# Binding the strand edges of CcmA

A cysteine at the end of a target strand met the starting binder in two ways: an isoleucine rested against it, and a binder loop paired with its backbone. It belonged to the bacterial cell shape determination protein CcmA, the target of a 64-residue minibinder. All structures and binding outcomes here were computed, not measured.

Target sequence: MVGKKTKNISIVDKGLSAEGSFTTPGKLIVKGTIKGTLKCEEVIIAQEGAVYAIAEAARITIGGKFDGELSAAEELMILPTGRCSGKISCRDLIVEAGGKLNAEVNCIDSRDLKSGKKVSGTDKEGE

Starting binder: NPPSSRIYFRAKDADTGEYLYIDLSELFKGKKSGKLNIDIPAEYEVTKSEAQEEIIKLILAKNQ

Predicted structure:
């Protein structure tokens, strides 16, 4: 075997249609159609690809169609050919001209997530 | 120092080939979530500050 990689590359080629739960520690490239749930490190939806799913990744790049719910812990990028709708949660969101986004957006901010508890008052005693 | 969430629209400058970024976080007015509808044509030119202002107006009008 060519040494093990900590990150796999999976490809759903044009013409493949699949439904189910898909989990990979690495990158998923979608040129066909996927429905269901996805949990990956990175998802790239090619222009010809479509995903109808609840998806969780660090980075998601949409050049085709996404509809559903997605969580991109680091970045969601919508390319000029991309179309994204539904519900999204992400830290960084980039929409390029030509791309279409129509979604409820929840901005993930590590500072905002800890704003109620980030105060160092837990160890600072007034008494 | 630690980065915060950033929401950007970007368009390629036709003259230089570089990207112009428009910060969209102001659309949320300090909230963590909201509806966002972005639909700016790919051929929209952003080579001048006038074009950038027009794109911002289009985005604001659609996301009021």
């Amino acid at each position: 075997m060519v040494g093990k990689k900590t990150k796999n590359i999976s490809i759903v080629d044009k013409g493949l249609s699949a439904e189910g739960s898909f989990t990979t520690p690495g990158k998923l490239i979608v040129k066909g159609t996927i429905k269901g749930t996805l949990k990956c490190e990175e998802v790239i939806i090619a222009q010809e690809g479509a995903v109808y799913a609840i998806a969780e990744a660090a980075r998601i790049t949409i050049g085709g169609k996404f509809d559903g719910e997605l969580s991109a812990a680091e970045e969601l990028m919508i390319l000029p050919t991309g179309r994204c709708s539904g519900k999204i949660s992400c830290r960084d969101l980039i929409v390029e001209a030509g791309g279409k986004l129509n979604a409820e957006v929840n901005c993930i901010d590590s500072r905002d997530l800890k704003s109620g508890k980030k105060v160092s008052g837990t160890d600072k005693e007034g008494e | 120092n630690p980065p915060s969430s950033r929401i950007y629209f970007r368009a390629k400058d036709a003259d230089t080939g570089e990207y112009l970024y428009i910060d969209l976080s102001e659309l949320f007015k300090g909230k963590k979530s909201g509806k966002l509808n972005i639909d700016i044509p790919a051929e929209y030119e952003v080579t001048k500050s006038e074009a950038q202002e027009e794109i911002i107006k289009l985005i604001l009008a659609k996301n009021q």

Binder strand 1 made backbone hydrogen bonds along target R91 to A97, while strand 3 and its flanking loops followed target G98 to C107. Binder I7, F9, F28, L36 and I38 covered nonpolar residues on those stretches. Throughout, residues numbered above 64 belong to the target.

## Strand 3 and the N-terminal loop

Swapping in P3D and G34K gave a stronger predicted binder. In the loop, P3 had grazed target D109, and D3 grazed K118 instead. On strand 3, K34 kept the glycine's backbone pairing with target V105 but lost its bond to E104, which gained a hydrogen bond from binder S33. Lysine suits a strand better than flexible glycine and may have steadied this one, although neither change was tested alone. Both were carried forward.

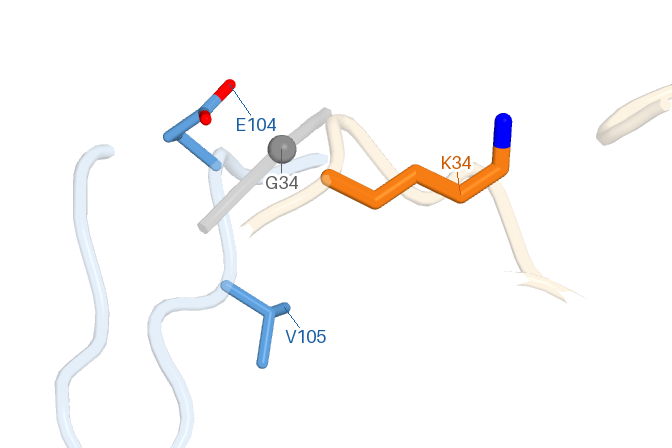
G34K beside target E104 and V105, with the old side chain gray, the new one orange and target residues blue. These views use one predicted model apiece and draw its polar contacts as dashes; some don't hold up in repeat predictions, and the text doesn't count them.

The computed effect of N1G with P2S was about neutral, leaving the best design so far unchanged. Glycine gave up a glancing contact between N1 and target R111, and position 2 had no lasting contact as either proline or serine. The tip of the chain seemed to contribute little.

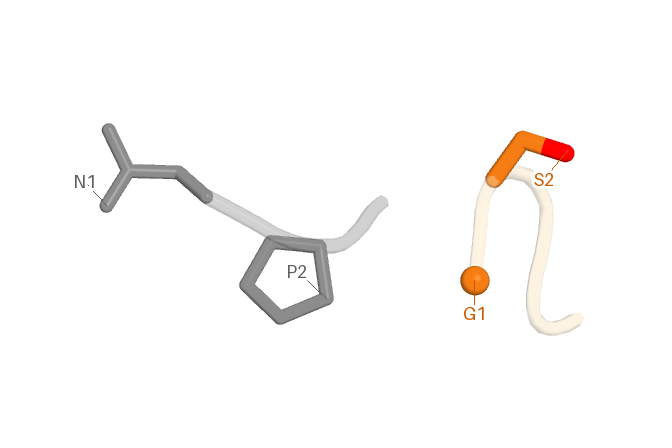
N1G and P2S, with the old binder laid onto the new pose and no target residue near enough to draw.

The variant carrying N1F and D39M came back with lower predicted affinity and was dropped. F1 found no steady partner, while M39, in the loop after strand 3, lay against target K100 as the aspartate had. Elsewhere, binder R6 lost its salt bridge to target D92, along with its closeness to the like-charged R91. Losing that bridge, or the negative charge beside K100, could have accounted for the decline.

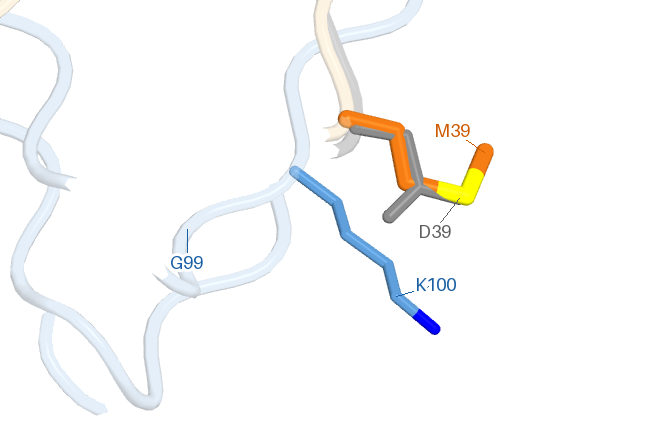
D39M with target G99 and K100.

## The middle of strand 1

Predicted affinity for the F9V and R10I variant went down, and it was set aside. The F9 ring had covered target V95, E96 and A97, whereas valine only just reached V95. I10 preserved the backbone bonds and the packing against target I94 and E96, but could not replace arginine's salt bridge to E96. The strands stayed paired, which suggested that the cost lay in one or both side chains.

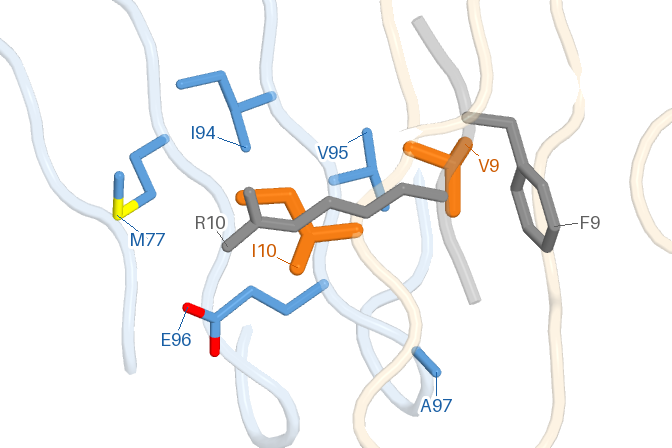
F9V and R10I with target I94, V95, E96 and A97.

With F9E and K34L, the binder was expected to bind far less avidly, and the pair was rejected. No reliable bound arrangement emerged, so the new contacts were unknown. Glutamate would have brought a charge to where the ring had met nonpolar target V95 and A97, next to acidic E96. That was a plausible cause, though leucine on strand 3 may have contributed.

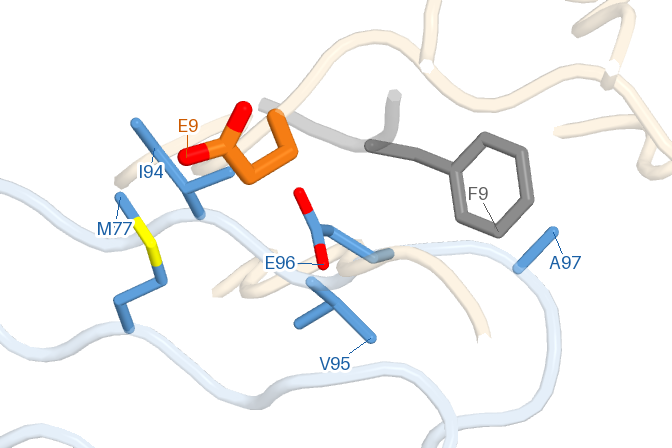
F9E laid onto the earlier design's pose, near target V95, E96 and A97.

Y8F alone left modelled binding neither clearly stronger nor weaker, so the tyrosine stayed. Both residues made backbone hydrogen bonds to target L93 and V95. Such bonds do not involve the ring's hydroxyl, which probably explained why it could be spared.

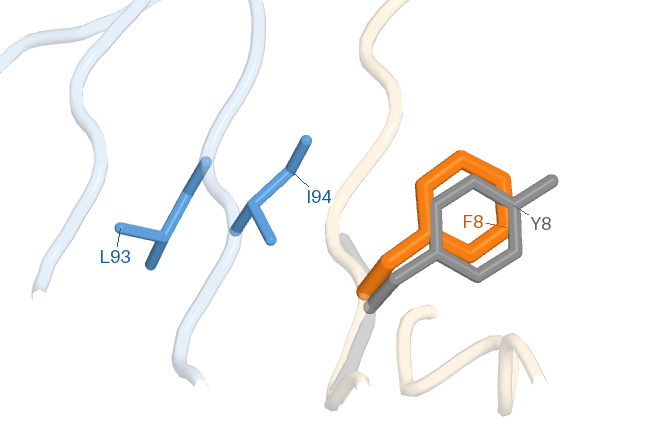
Y8F alongside target L93 and I94.

Introducing F9Y and P41T produced a weaker predicted binder, which was not kept. F9 had lain across target V95 to A97, and loop residue P41 had brushed A97 and G98. The variant could not be placed with confidence, so contacts offered no explanation. It added a hydroxyl at one site and removed proline's backbone restraint at another, and the two effects could not be separated.

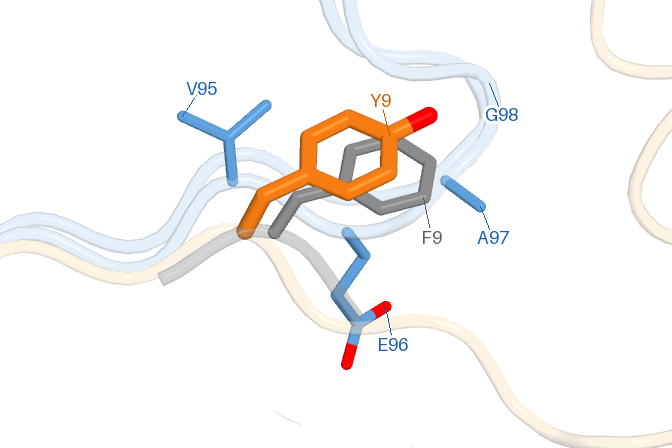
F9Y near target V95, E96, A97 and G98.

## Around target V105 and C107

The computed effect of F28Y with S33I was unfavorable, and neither was retained. F28, on helix 1, had rested against target V105 and C107, while S33, on strand 3, had hydrogen-bonded to E104 and touched N106. The new binding geometry was uncertain. Isoleucine has no hydroxyl to offer E104, and tyrosine would have brought one to a nonpolar contact, so either change could have hurt.

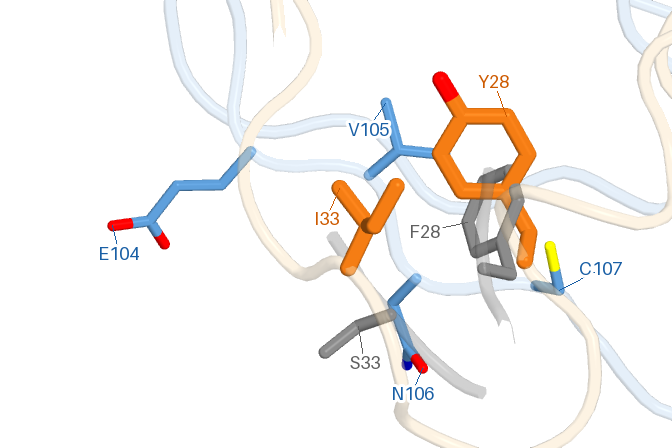
F28Y and S33I with target E104 through C107.

For S5M with E45M, the affinity prediction fell, and the best design so far stood. S5, just before strand 1, had hydrogen-bonded to the backbone of target R91 and I108 while touching C107. Methionine traded those bonds for packing against L93, V105 and C107, and binder I7 lost its own contact with C107. Loop position 45 had no steady target contact in either form. The added nonpolar surface apparently did not repay what it displaced.

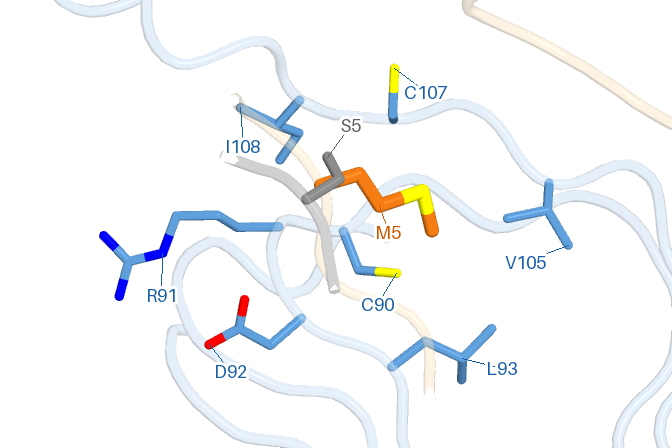
S5M among target R91, L93, V105, C107 and I108.

Predicted affinity for the S5A and K34V variant dropped steeply, and it was discarded without a trustworthy pose. Alanine is close to serine in size but lacks the hydroxyl that had reached the target backbone. Valine could in principle have kept position 34's backbone pairing with target V105, so the missing hydroxyl was a reasonable suspect, though not an isolated one.

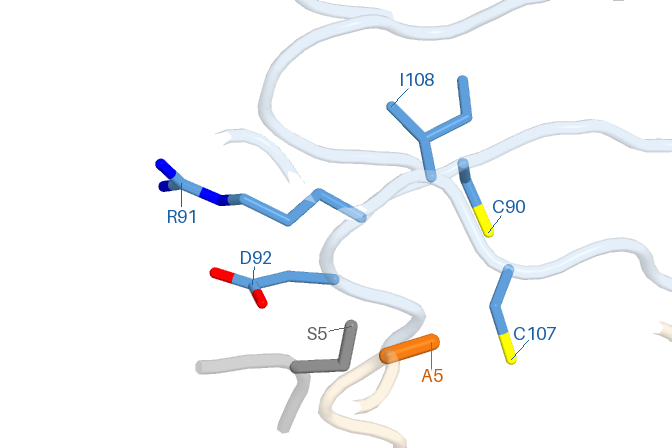
S5A near target R91, C107 and I108.

## Side chains facing target L93, V95 and L101

With K32H and I38V, the binder was expected to bind much as before, and the changes were not adopted. H32 kept the loop's backbone bond to target C107. On strand 3, V38 still nestled against target V95 and L101 and paired with the L101 backbone. A slightly smaller branched, nonpolar side chain seemed able to do the same job.

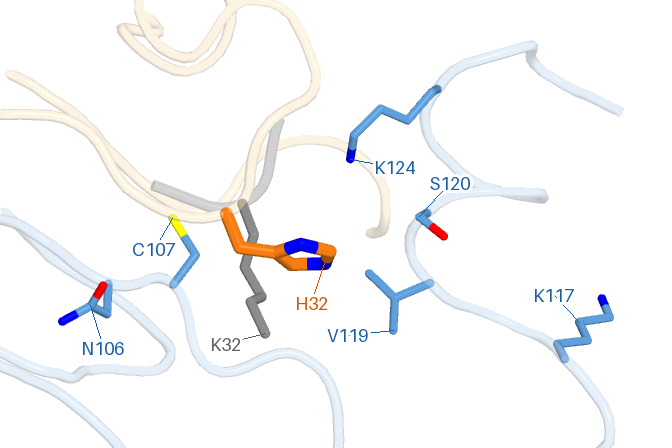
K32H beside target N106 and C107.

I7N on its own made modelled binding much weaker, so the isoleucine remained. From strand 1, I7 had pressed against target L93 and C107, and with asparagine no convincing complex formed. The two side chains are similar in size, but an amide needs hydrogen-bond partners that this nonpolar patch probably could not supply.

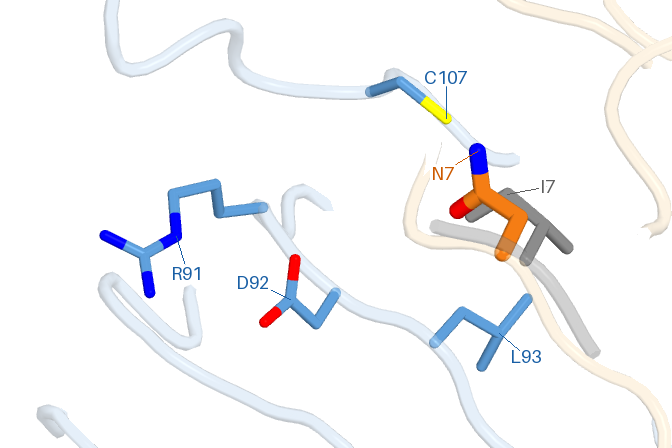
I7N with target R91, D92, L93 and C107.

Swapping in I38D left a far weaker predicted binder, which was rejected. The isoleucine had covered target V95 and L101, and the variant's placement was unresolved. Burying a carboxylate between those residues would mean stripping away its water with little in return. Set beside the tolerated valine, this suggested that nonpolar character mattered more at position 38 than exact size.

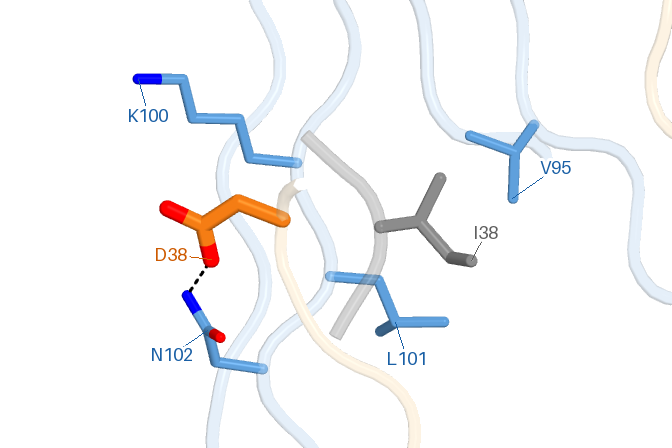
I38D near target V95, K100, L101 and N102.

## Helix 1 and its neighbors at the interface

The computed effect of S25M was strongly favorable, and this variant became the best design so far. S25, on helix 1, had made no lasting target contact, whereas methionine reached target C107. Binder D3 also gained a backbone hydrogen bond to target S110. Because the change came alone, it earned the credit. The long, flexible side chain probably extended the nonpolar cover that binder I7 and F28 gave the cysteine, and unlike methionine at position 5, it sacrificed no hydrogen bonds to the target.

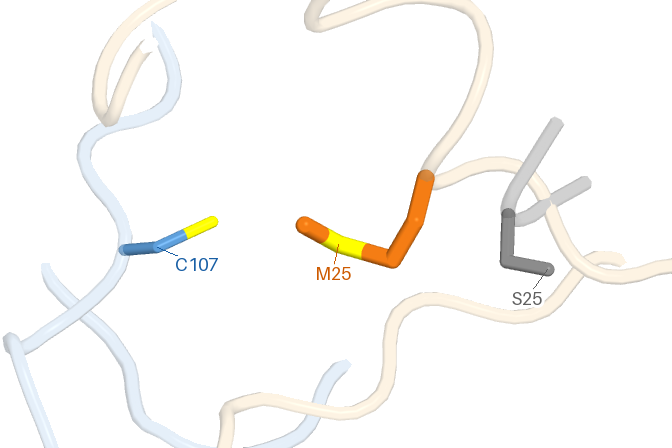
S25M and target C107.

The variant with S5L and S33K returned a much lower predicted affinity and was not kept. S5 had bonded to the backbone of target R91 and I108, and S33 to E104. No dependable pose showed what replaced these links. Leucine could not have made serine's side-chain bonds, consistent with the other losses at position 5, but lysine's share remained unknown.

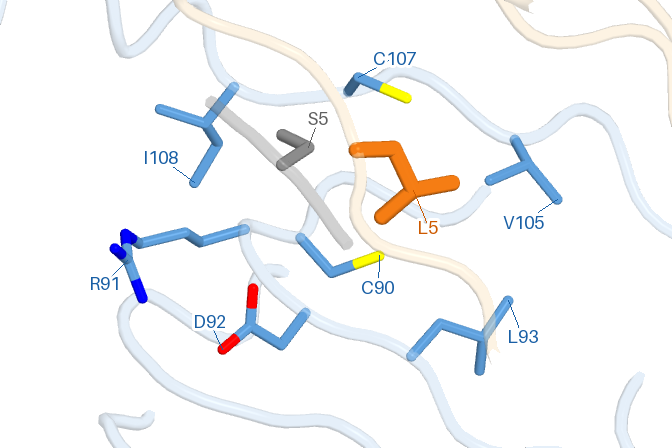
S5L laid onto the earlier design's pose, among target R91, L93, C107 and I108.

## Along the paired strands

Predicted affinity for the A11L and L36G variant fell sharply, and both changes were dropped. A11, on strand 1, had only skimmed target A97. L36, on strand 3, had lain against target L101 and V105 and paired with the A103 backbone. Although the new contacts could not be established, glycine would have removed that packing and loosened the strand. Crowding by the larger residue at position 11 was also possible.

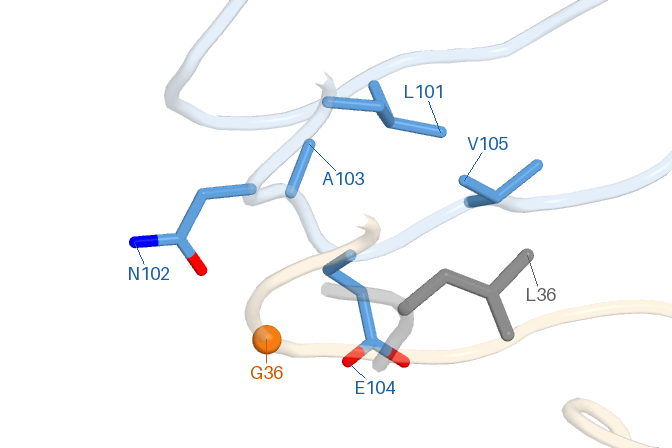
L36G laid onto the earlier design's pose, opposite target L101 through V105.

With K34P and I55V, the binder was expected to hold the target far less tightly, and the variant was set aside. I55, on helix 2, had no steady target contact, while K34 had paired with the backbone of target V105. The complex was not modelled with confidence, but proline lacks an amide hydrogen and fits strands poorly, so it may have broken the pairing. An effect of I55V on the binder's fold could not be excluded.

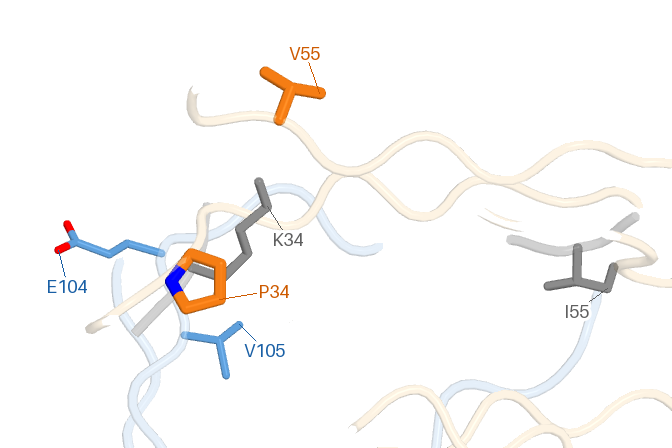
K34P and I55V, with target E104 and V105.

Together, F9Y and A11V made modelled binding stronger, and both were kept. On strand 1, Y9 covered target V95 and A97 as phenylalanine had, while V11 turned alanine's glancing touch on A97 into steady packing. Valine's extra bulk and preference for strands offered a plausible explanation, though no variant isolated it. F9Y had earlier fared poorly alongside P41T and before S25M, a reminder that a pair's outcome cannot be assigned to each member.

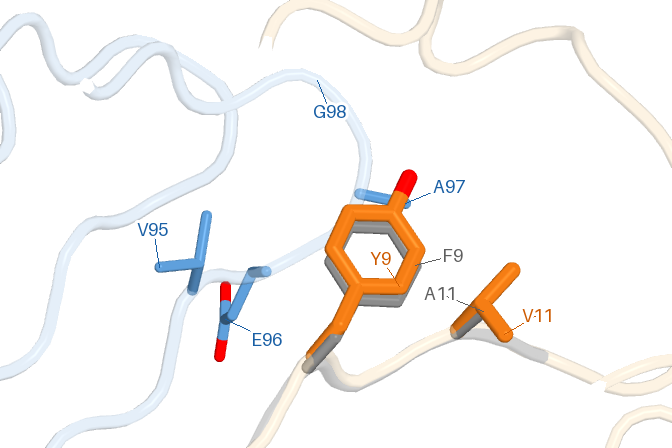
F9Y and A11V with target V95, E96, A97 and G98.

## The whole interface

The best design overall carried P3D, F9Y, A11V, S25M and G34K. Its predicted binding was far better than that of the start, and its interface was modelled with confidence.

Final binder: NPDSSRIYYRVKDADTGEYLYIDLMELFKGKKSKKLNIDIPAEYEVTKSEAQEEIIKLILAKNQ

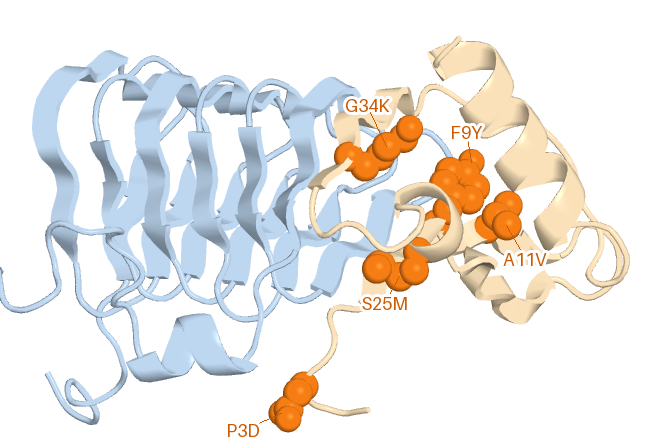
The final complex, with the target pale blue, the binder pale orange and side chains that differ from the start as orange spheres.

The predictions favored a binder that paired its backbone with both target strands, through positions 6, 8 and 10 on one side and 32, 34, 36, 38 and 40 on the other. They also favored nonpolar cover: isoleucine at 7 against target L93 and C107, phenylalanine at 28 and leucine at 36 over V105, and isoleucine or valine at 38 against V95 and L101. Methionine at 25, reaching target C107, gave the clearest single gain, and an aromatic ring at 9 with valine at 11 suited the surface around target A97.

The preferred polar residues, inferred from paired changes, were serine at 5 for the target backbone, serine at 33 for target E104, arginine at 10 for E96 and aspartate at 39 for K100, with lysine at 34 in the strand. The predictions argued most directly against a polar side chain at 7 or a charge at 38. With less certainty, they also disfavored a small or acidic residue at 9, the loss of serine at 5, and glycine or proline within strand 3.